# Side-chain swaps in a nanobody designed against a NIPSNAP family protein

The target was a NIPSNAP family protein from Micromonosporaceae.

Target sequence: MITCVVHYVIDPGRTEAFERFARAWMRLVNKHGGIHHGYFLPAEGASDRAEALFSFESLAAYERYRARFGTDPEFIAADRIRDESGCVLRYDRTFMRPLLPDS

Starting nanobody, numbered sequentially along the chain: QVQLVESVGGLVQPGDSLRLSCAASGPIDIFDMLAWFRQVPGKEREFVSHIRANGRTIYADSVEGRFTISRDSAKRTVYLQMNTLAPEDTAAYYCAASLTYTRGPLRPEYVNSWGQGTLVTVSS

The two are predicted to dock like this:
Amino acid sequence: MITCVVHYVIDPGRTEAFERFARAWMRLVNKHGGIHHGYFLPAEGASDRAEALFSFESLAAYERYRARFGTDPEFIAADRIRDESGCVLRYDRTFMRPLLPDS
Amino acid sequence: QVQLVESVGGLVQPGDSLRLSCAASGPIDIFDMLAWFRQVPGKEREFVSHIRANGRTIYADSVEGRFTISRDSAKRTVYLQMNTLAPEDTAAYYCAASLTYTRGPLRPEYVNSWGQGTLVTVSS
């Protein structure tokens, strides 16, 4: 199992658009063979940082999920929310091995 | 680590076309941005074009309308179609890949993997 951690820099004035994007994206990850662990939004501290975590069985499973981005209408629609609103200034991704609690 | 290797460039005449390819040692779909840069000796690398995971592209003003970036995930390859080449396009061309997205052109400091570069010479 591999976990993708996404570190966002967002526009604090456009959080409503970011939330619409995030809700759409969580459904799409789950629909396409992933497990989305959620988006984590500013509460205390910096107002412009958000995190998202989702997992796939393997990097190969992640590749199959990514292959749909350019052709699947739902991914295209979700990308439009993000891109047209300007709610995301930057993001980077790190692929990590999960170490989960026992049981 | 994913390694990137550009195709052999070449010597061409003004007005000619040339297609560069960049083969990856692993899947390219993990990257948010795939790009081409170029460098004239003694100058800094300059942005040429990038393609995002969603297929959107950005081009430098100097190449827009003449160059086209594309990718083929099944072949693990990024392409640069260069049309209407001019002497000022003479440079070493570098393939680049990044796990970082930004709204503007990909910046070199966010690049995770660089190709070795390939020389394109347009005779004057």

None of these binders was made or assayed; all structures and effects on binding are computed predictions.

Variant 1. Swapping arginine 103 to glutamine in CDR3 left predicted binding essentially unchanged. The arginine had only grazed target Gly86, Val88 and Leu89, whereas the glutamine hydrogen-bonded to the backbone of Gly86 and Val88 and lay against Val88 and Leu89. Elsewhere, binder Tyr101 gained contacts and binder Ile30 lost one. The closer fit brought no net benefit, and the starting design remained the reference.

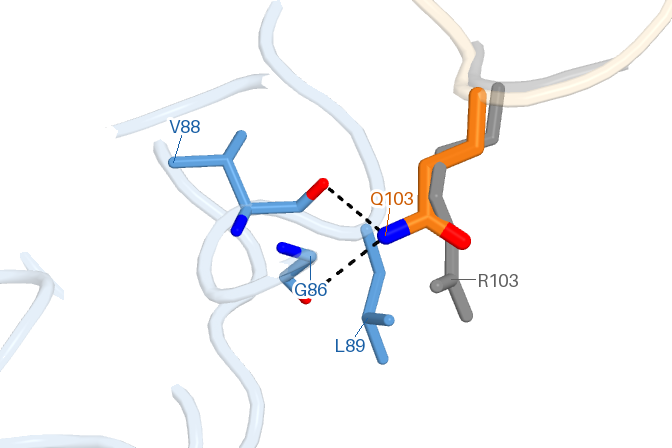
Arginine 103 to glutamine beside target Gly86, Val88 and Leu89, with the old side chain in gray, the new one in orange and target residues in blue. Here and below, any dashes link polar atoms that lie close in one sampled model; only those that persist from model to model count as bonds in the text.

Variant 2. With tyrosine 101 changed to glutamate in CDR3, the nanobody was predicted to bind more weakly. Both residues rested against target Tyr91 and paired with its backbone, and the glutamate added a hydrogen bond to it. However, the swap removed an aromatic ring and placed a negative charge near target Asp83, either of which could have outweighed that bond. It was discarded.

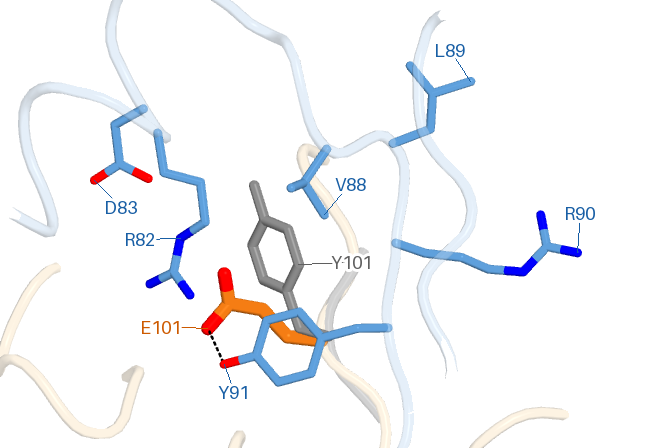
Tyrosine 101 to glutamate, shown with target Asp83 and Tyr91.

Variant 3. Changing phenylalanine 31 to serine in CDR1 had no appreciable effect on predicted binding. This position hydrogen-bonded to target Arg66 through its backbone, which serine did equally well. The ring therefore appeared to contribute little to the interface, and the reference stayed as it was.

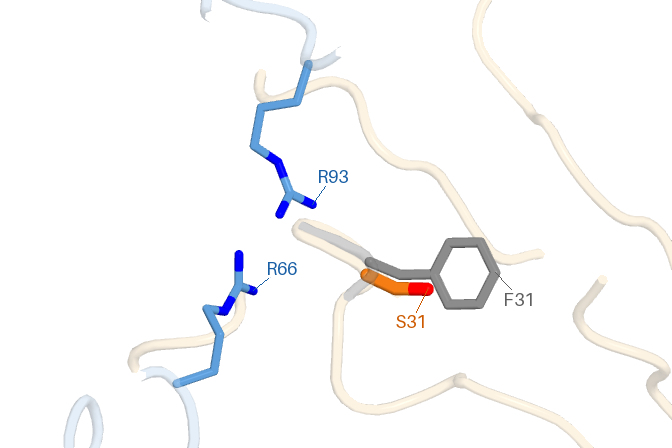
Phenylalanine 31 to serine, shown with target Arg66 and Arg93.

Variant 4. Aspartate 29 to serine in CDR1 was combined with threonine 100 to serine and tyrosine 110 to aspartate in CDR3. The predicted effect was neutral. Binder Ser29 gave up the aspartate's backbone hydrogen bond and packing with target Arg66. Ser100 still touched target Asp92 but not Arg90, and Asp110 made no lasting contact where the tyrosine had leaned on Arg90. New contacts from binder Ile30 and Leu99 may have compensated. The individual effects could not be separated, and none of these swaps was carried forward.

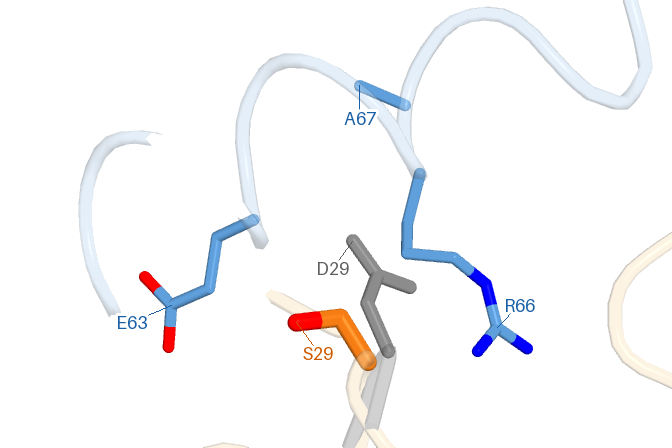
Aspartate 29 to serine, shown with target Glu63, Arg66 and Ala67.

Variant 5. The swap of aspartate 32 to threonine in CDR1 was predicted to bind about as tightly as the reference. The aspartate had formed a salt bridge with target Arg93 and a hydrogen bond with Tyr91. Threonine still fitted against Tyr91 and replaced the salt bridge with a hydrogen bond, suggesting that a short polar side chain could serve here without a charge. Aspartate was retained.

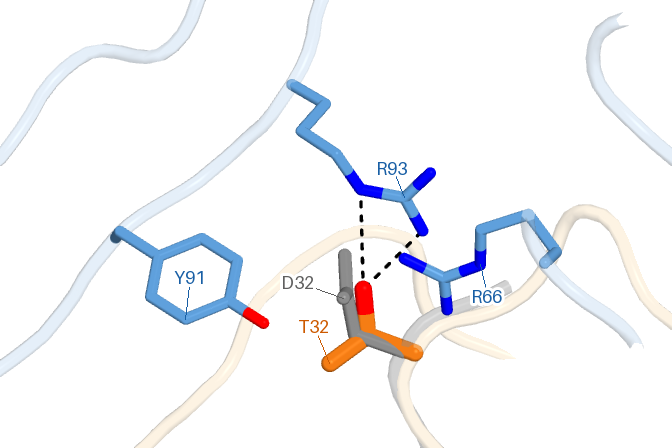
Aspartate 32 to threonine, shown with target Arg66, Tyr91 and Arg93.

Variant 6. Alanine 53 to tyrosine and arginine 56 to lysine in CDR2 were combined with tyrosine 101 to phenylalanine in CDR3. This variant was expected to be a stronger binder. The alanine had scarcely reached the target, but Tyr53 packed against target Phe69 and Asp79 and hydrogen-bonded to Asp79 and Arg82. Binder Lys56 preserved the salt bridge to target Asp83, and Phe101 preserved the packing and backbone pairing with target Tyr91. Tyr53 made the most visible addition, though no swap was tested alone to assign the credit. All three entered the new reference.

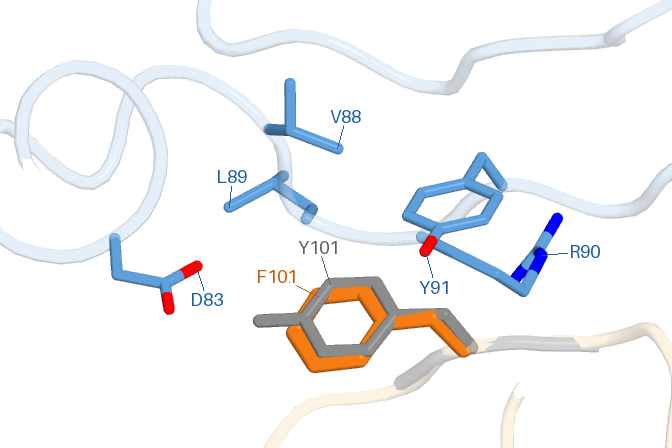
Tyrosine 101 to phenylalanine, shown with target Asp83 and Val88 through Tyr91.

Variant 7. When aspartate 32 was changed to phenylalanine, predicted binding was sharply reduced. In the reference, this aspartate bridged target Arg66 and Arg93 and hydrogen-bonded to Tyr91. The variant could not be placed reliably on the target, so its contacts were unknown. A bulky nonpolar ring was probably ill suited to this charged site, and the swap was rejected.

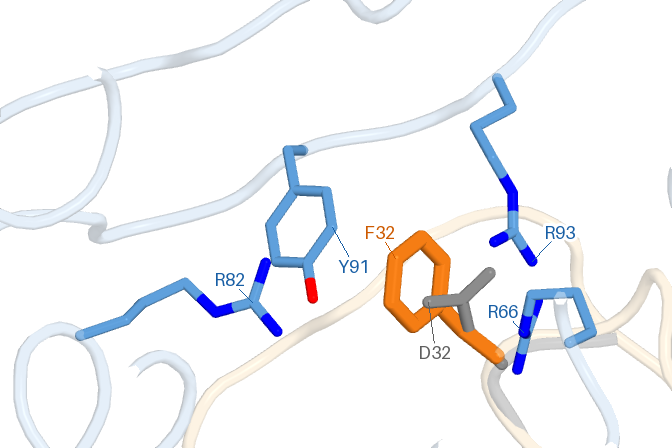
Aspartate 32 to phenylalanine, shown with target Arg66, Arg82, Tyr91 and Arg93.

Variant 8. Tyrosine 110 to aspartate, this time on its own, improved predicted binding. The tyrosine had simply lain against target Arg90, while the aspartate formed a salt bridge with it. Charge pairing plausibly explained the gain, even though binder Arg107 now also sat near that arginine. The bridge had been absent in variant 4, so it apparently depended on the surrounding residues. This variant became the reference.

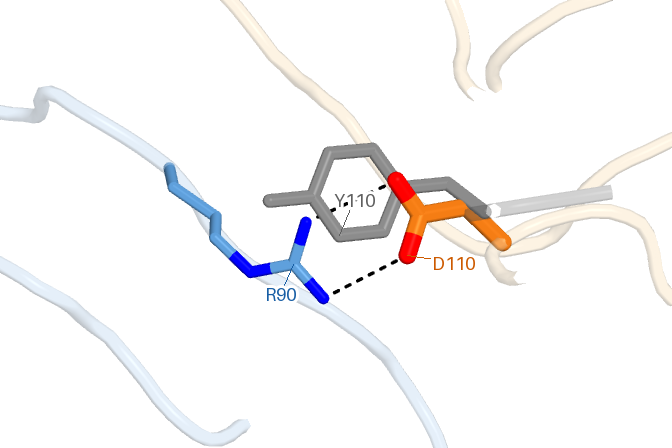
Tyrosine 110 to aspartate, shown with target Arg90.

Variant 9. After arginine 52 was swapped to phenylalanine in CDR2, the nanobody was predicted to bind more tightly. The arginine had made a salt bridge with target Asp83, but at the price of lying close to the positive charge of target Arg82. Phenylalanine instead packed against Arg82 and Tyr91. Removing the repulsion and adding a flat ring, which suits both arginine and aromatic neighbours, seemed to be worth more than the lost bridge. Phe52 was carried forward in the new reference.

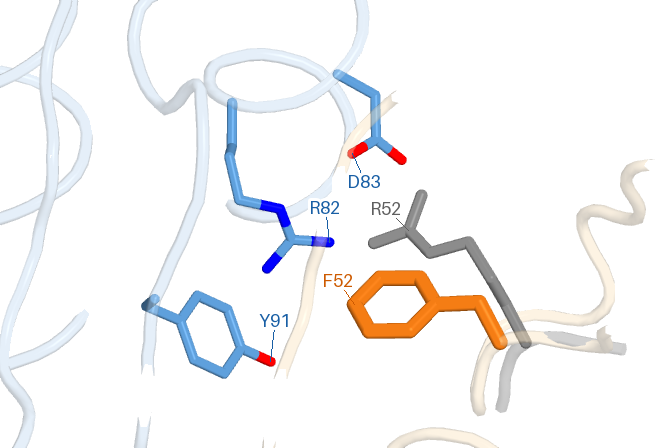
Arginine 52 to phenylalanine, shown with target Arg82, Asp83 and Tyr91.

Variant 10. Phenylalanine 52 to isoleucine gave what was expected to be a much weaker binder. Isoleucine lost the ring's packing with target Arg82 and Tyr91 and found no stable partner. Hydrogen bonds from binder Phe31, Asn54 and Thr100 also disappeared. Hydrophobic character alone was evidently insufficient, and the position probably needed the reach and shape of the ring. Phenylalanine was kept.

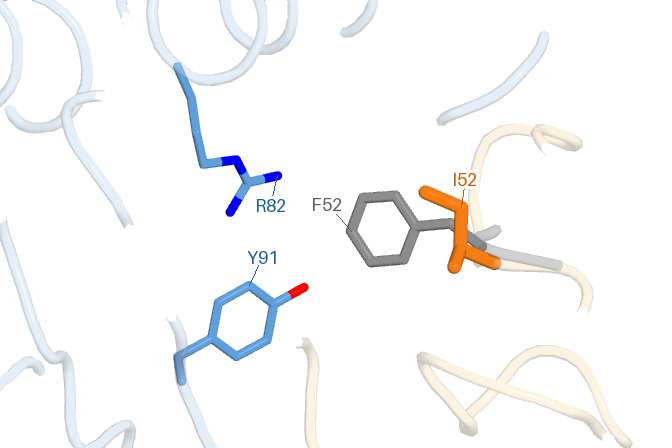
Phenylalanine 52 to isoleucine, shown with target Arg82 and Tyr91.

Variant 11. The predicted effect of returning aspartate 110 to tyrosine was negative. The salt bridge with target Arg90 reverted to simple packing, and binder Ile30 and Asp32 lost contacts in CDR1. This agreed with variant 8 and supported a preference for an acidic partner at Arg90. The reference kept its aspartate.

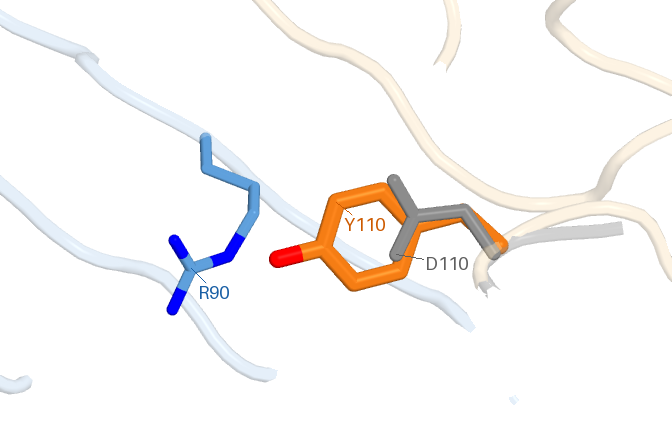
Aspartate 110 to tyrosine, shown with target Arg90.

Variant 12. Predicted binding was about the same with arginine 103 changed to asparagine. In the current reference, the arginine lay against target Gly86 and Leu89 and hydrogen-bonded to the backbone of Val88 and Leu89. Asparagine merely brushed Val88 and Leu89. As in variant 1, the contacts at this position changed without a matching change in outcome, implying that they carried little weight. The swap was not adopted.

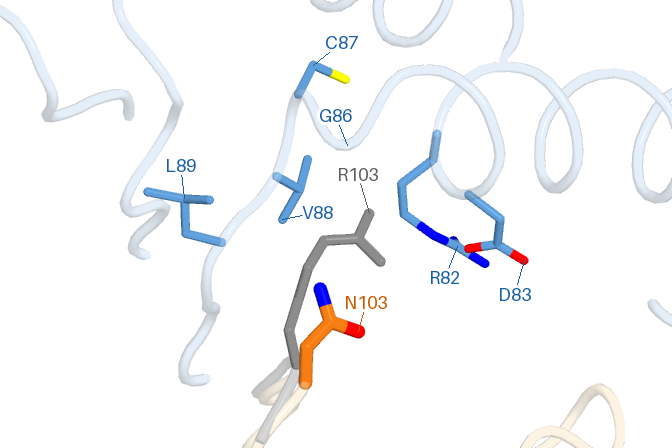
Arginine 103 to asparagine, shown with target Gly86, Val88 and Leu89.

Variant 13. Swapping phenylalanine 101 to tryptophan reduced predicted binding. Tryptophan kept the packing along target Val88 to Tyr91 and the backbone pairing with Tyr91, and it also reached Arg82. However, binder Thr100 lost its hydrogen bond to target Asp92, and binder Arg103 lost its packing with Leu89. The larger ring may have displaced its neighbours in the loop, and phenylalanine was retained.

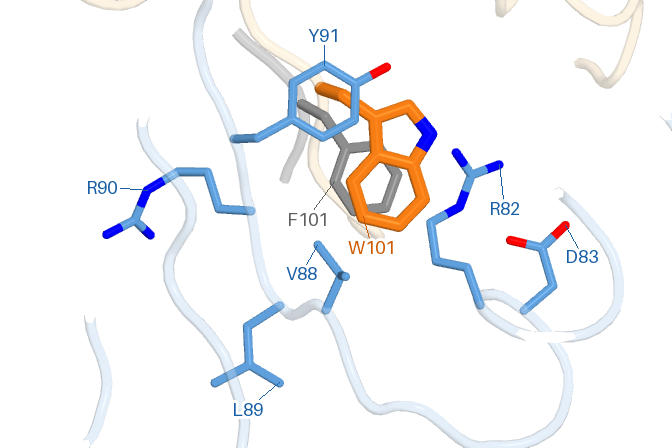
Phenylalanine 101 to tryptophan, shown with target Arg82 and Val88 through Tyr91.

Variant 14. Aspartate 32 to glutamate in CDR1 was combined with leucine 99 to phenylalanine and phenylalanine 101 to tryptophan in CDR3. The result was expected to be a weaker binder. Binder Glu32 kept the salt bridges to target Arg66 and Arg93. Phe99, like the leucine, paired with the backbone of target Arg93 and packed against Arg93 and Phe95, while Trp101 traded contact with target Leu89 for Arg82. Binder Ile30 and Phe52 both lost contacts, possibly because the larger side chains crowded the interface. The effect of Phe99 was not isolated, and the set was discarded.

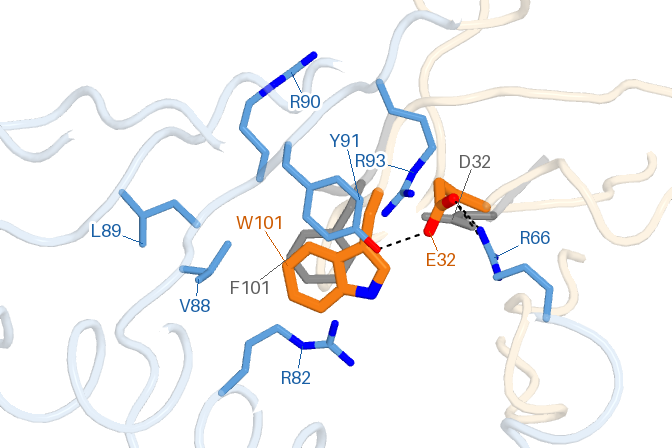
Phenylalanine 101 to tryptophan and aspartate 32 to glutamate, shown with target Arg66, Arg82, Tyr91 and Arg93.

Variant 15. With aspartate 32 to glutamate as the only swap, the nanobody was predicted to bind far more weakly. Glutamate maintained the salt bridges to target Arg66 and Arg93 and the hydrogen bond to Tyr91, although binder Thr100 lost its bond to target Asp92. These contacts explained neither the size of the loss nor why variant 14 fared less badly. Since threonine had been tolerated earlier, side-chain length may have mattered more than charge. Aspartate stayed.

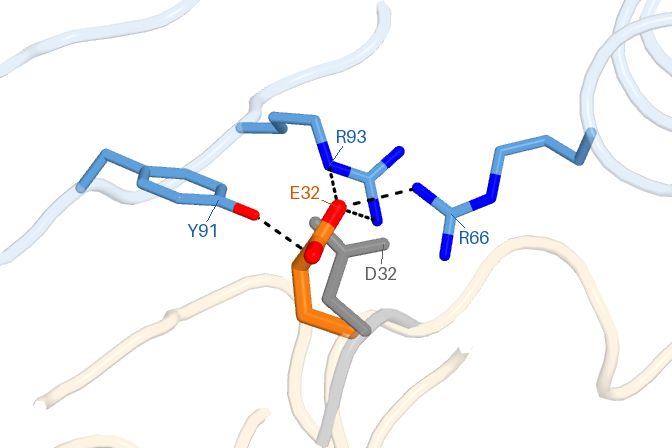
Aspartate 32 to glutamate, shown with target Arg66, Tyr91 and Arg93.

Variant 16. Aspartate 32 to glutamine, phenylalanine 101 to serine and arginine 103 to tyrosine were introduced together. The predicted effect was strongly negative, and no dependable model of the complex emerged. The swaps removed the short acid between target Arg66 and Arg93, the ring along target Val88 to Tyr91, and the arginine beside target Gly86. Earlier variants pointed to the first two as likelier causes, but this could not be resolved. None was kept.

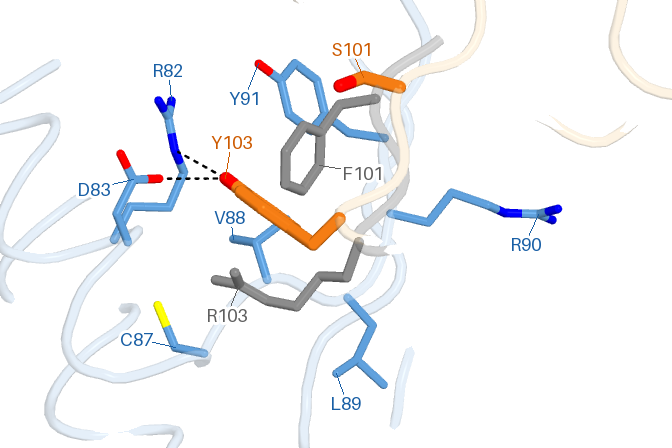
Arginine 103 to tyrosine and phenylalanine 101 to serine, shown with target Arg82, Asp83 and Cys87 through Tyr91.

Variant 17. Changing phenylalanine 31 to tryptophan left predicted binding effectively unchanged. The backbone hydrogen bond to target Arg66 persisted and the larger ring added no contact, while binder Ile30 and Arg103 each lost a hydrogen bond. Together with variant 3, this suggested that side-chain size mattered little here. The reference was not replaced.

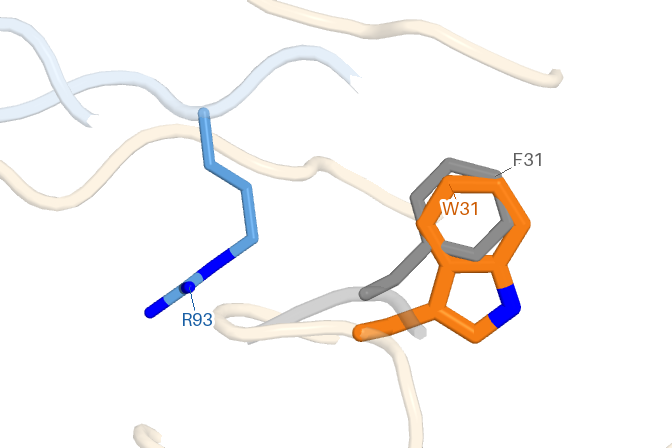
Phenylalanine 31 to tryptophan, shown with target Arg93.

The best design overall was variant 9, which carried arginine 52 to phenylalanine, alanine 53 to tyrosine, arginine 56 to lysine, tyrosine 101 to phenylalanine and tyrosine 110 to aspartate. It was expected to be a much stronger binder than the starting nanobody, and its interface was modelled with confidence.

Final sequence: QVQLVESVGGLVQPGDSLRLSCAASGPIDIFDMLAWFRQVPGKEREFVSHIFYNGKTIYADSVEGRFTISRDSAKRTVYLQMNTLAPEDTAAYYCAASLTFTRGPLRPEDVNSWGQGTLVTVSS

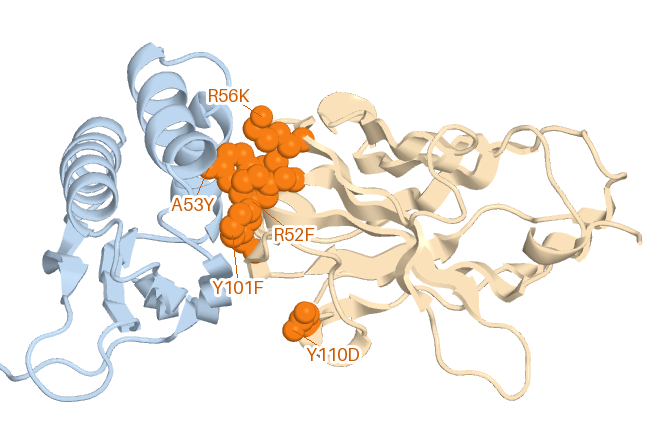
The final complex, with the target in pale blue, the binder in pale orange and the side chains that differ from the start as orange spheres.

The predictions favored a binder whose CDR3 paired backbone to backbone with the target strand at Tyr91 and Arg93, through binder positions 101 and 99. Phenylalanine suited position 101, and aspartate at 110 complemented target Arg90. In CDR1, Ile30 covered target Tyr62 and Phe95, and position 32 called for a short polar side chain, with aspartate bridging target Arg66 and Arg93. In CDR2, the models favored phenylalanine at 52 against target Arg82 and Tyr91. Tyr53 reached target Phe69, Asp79 and Arg82, although its benefit was seen only alongside Lys56 and Phe101.

Binder positions 31 and 103 tolerated the single swaps tried. The predictions argued against longer or bulkier residues at 32, arginine or isoleucine at 52, and glutamate or tryptophan at 101. Across these variants, matching the size, shape and charge of a side chain to its site appeared to matter more than adding contacts.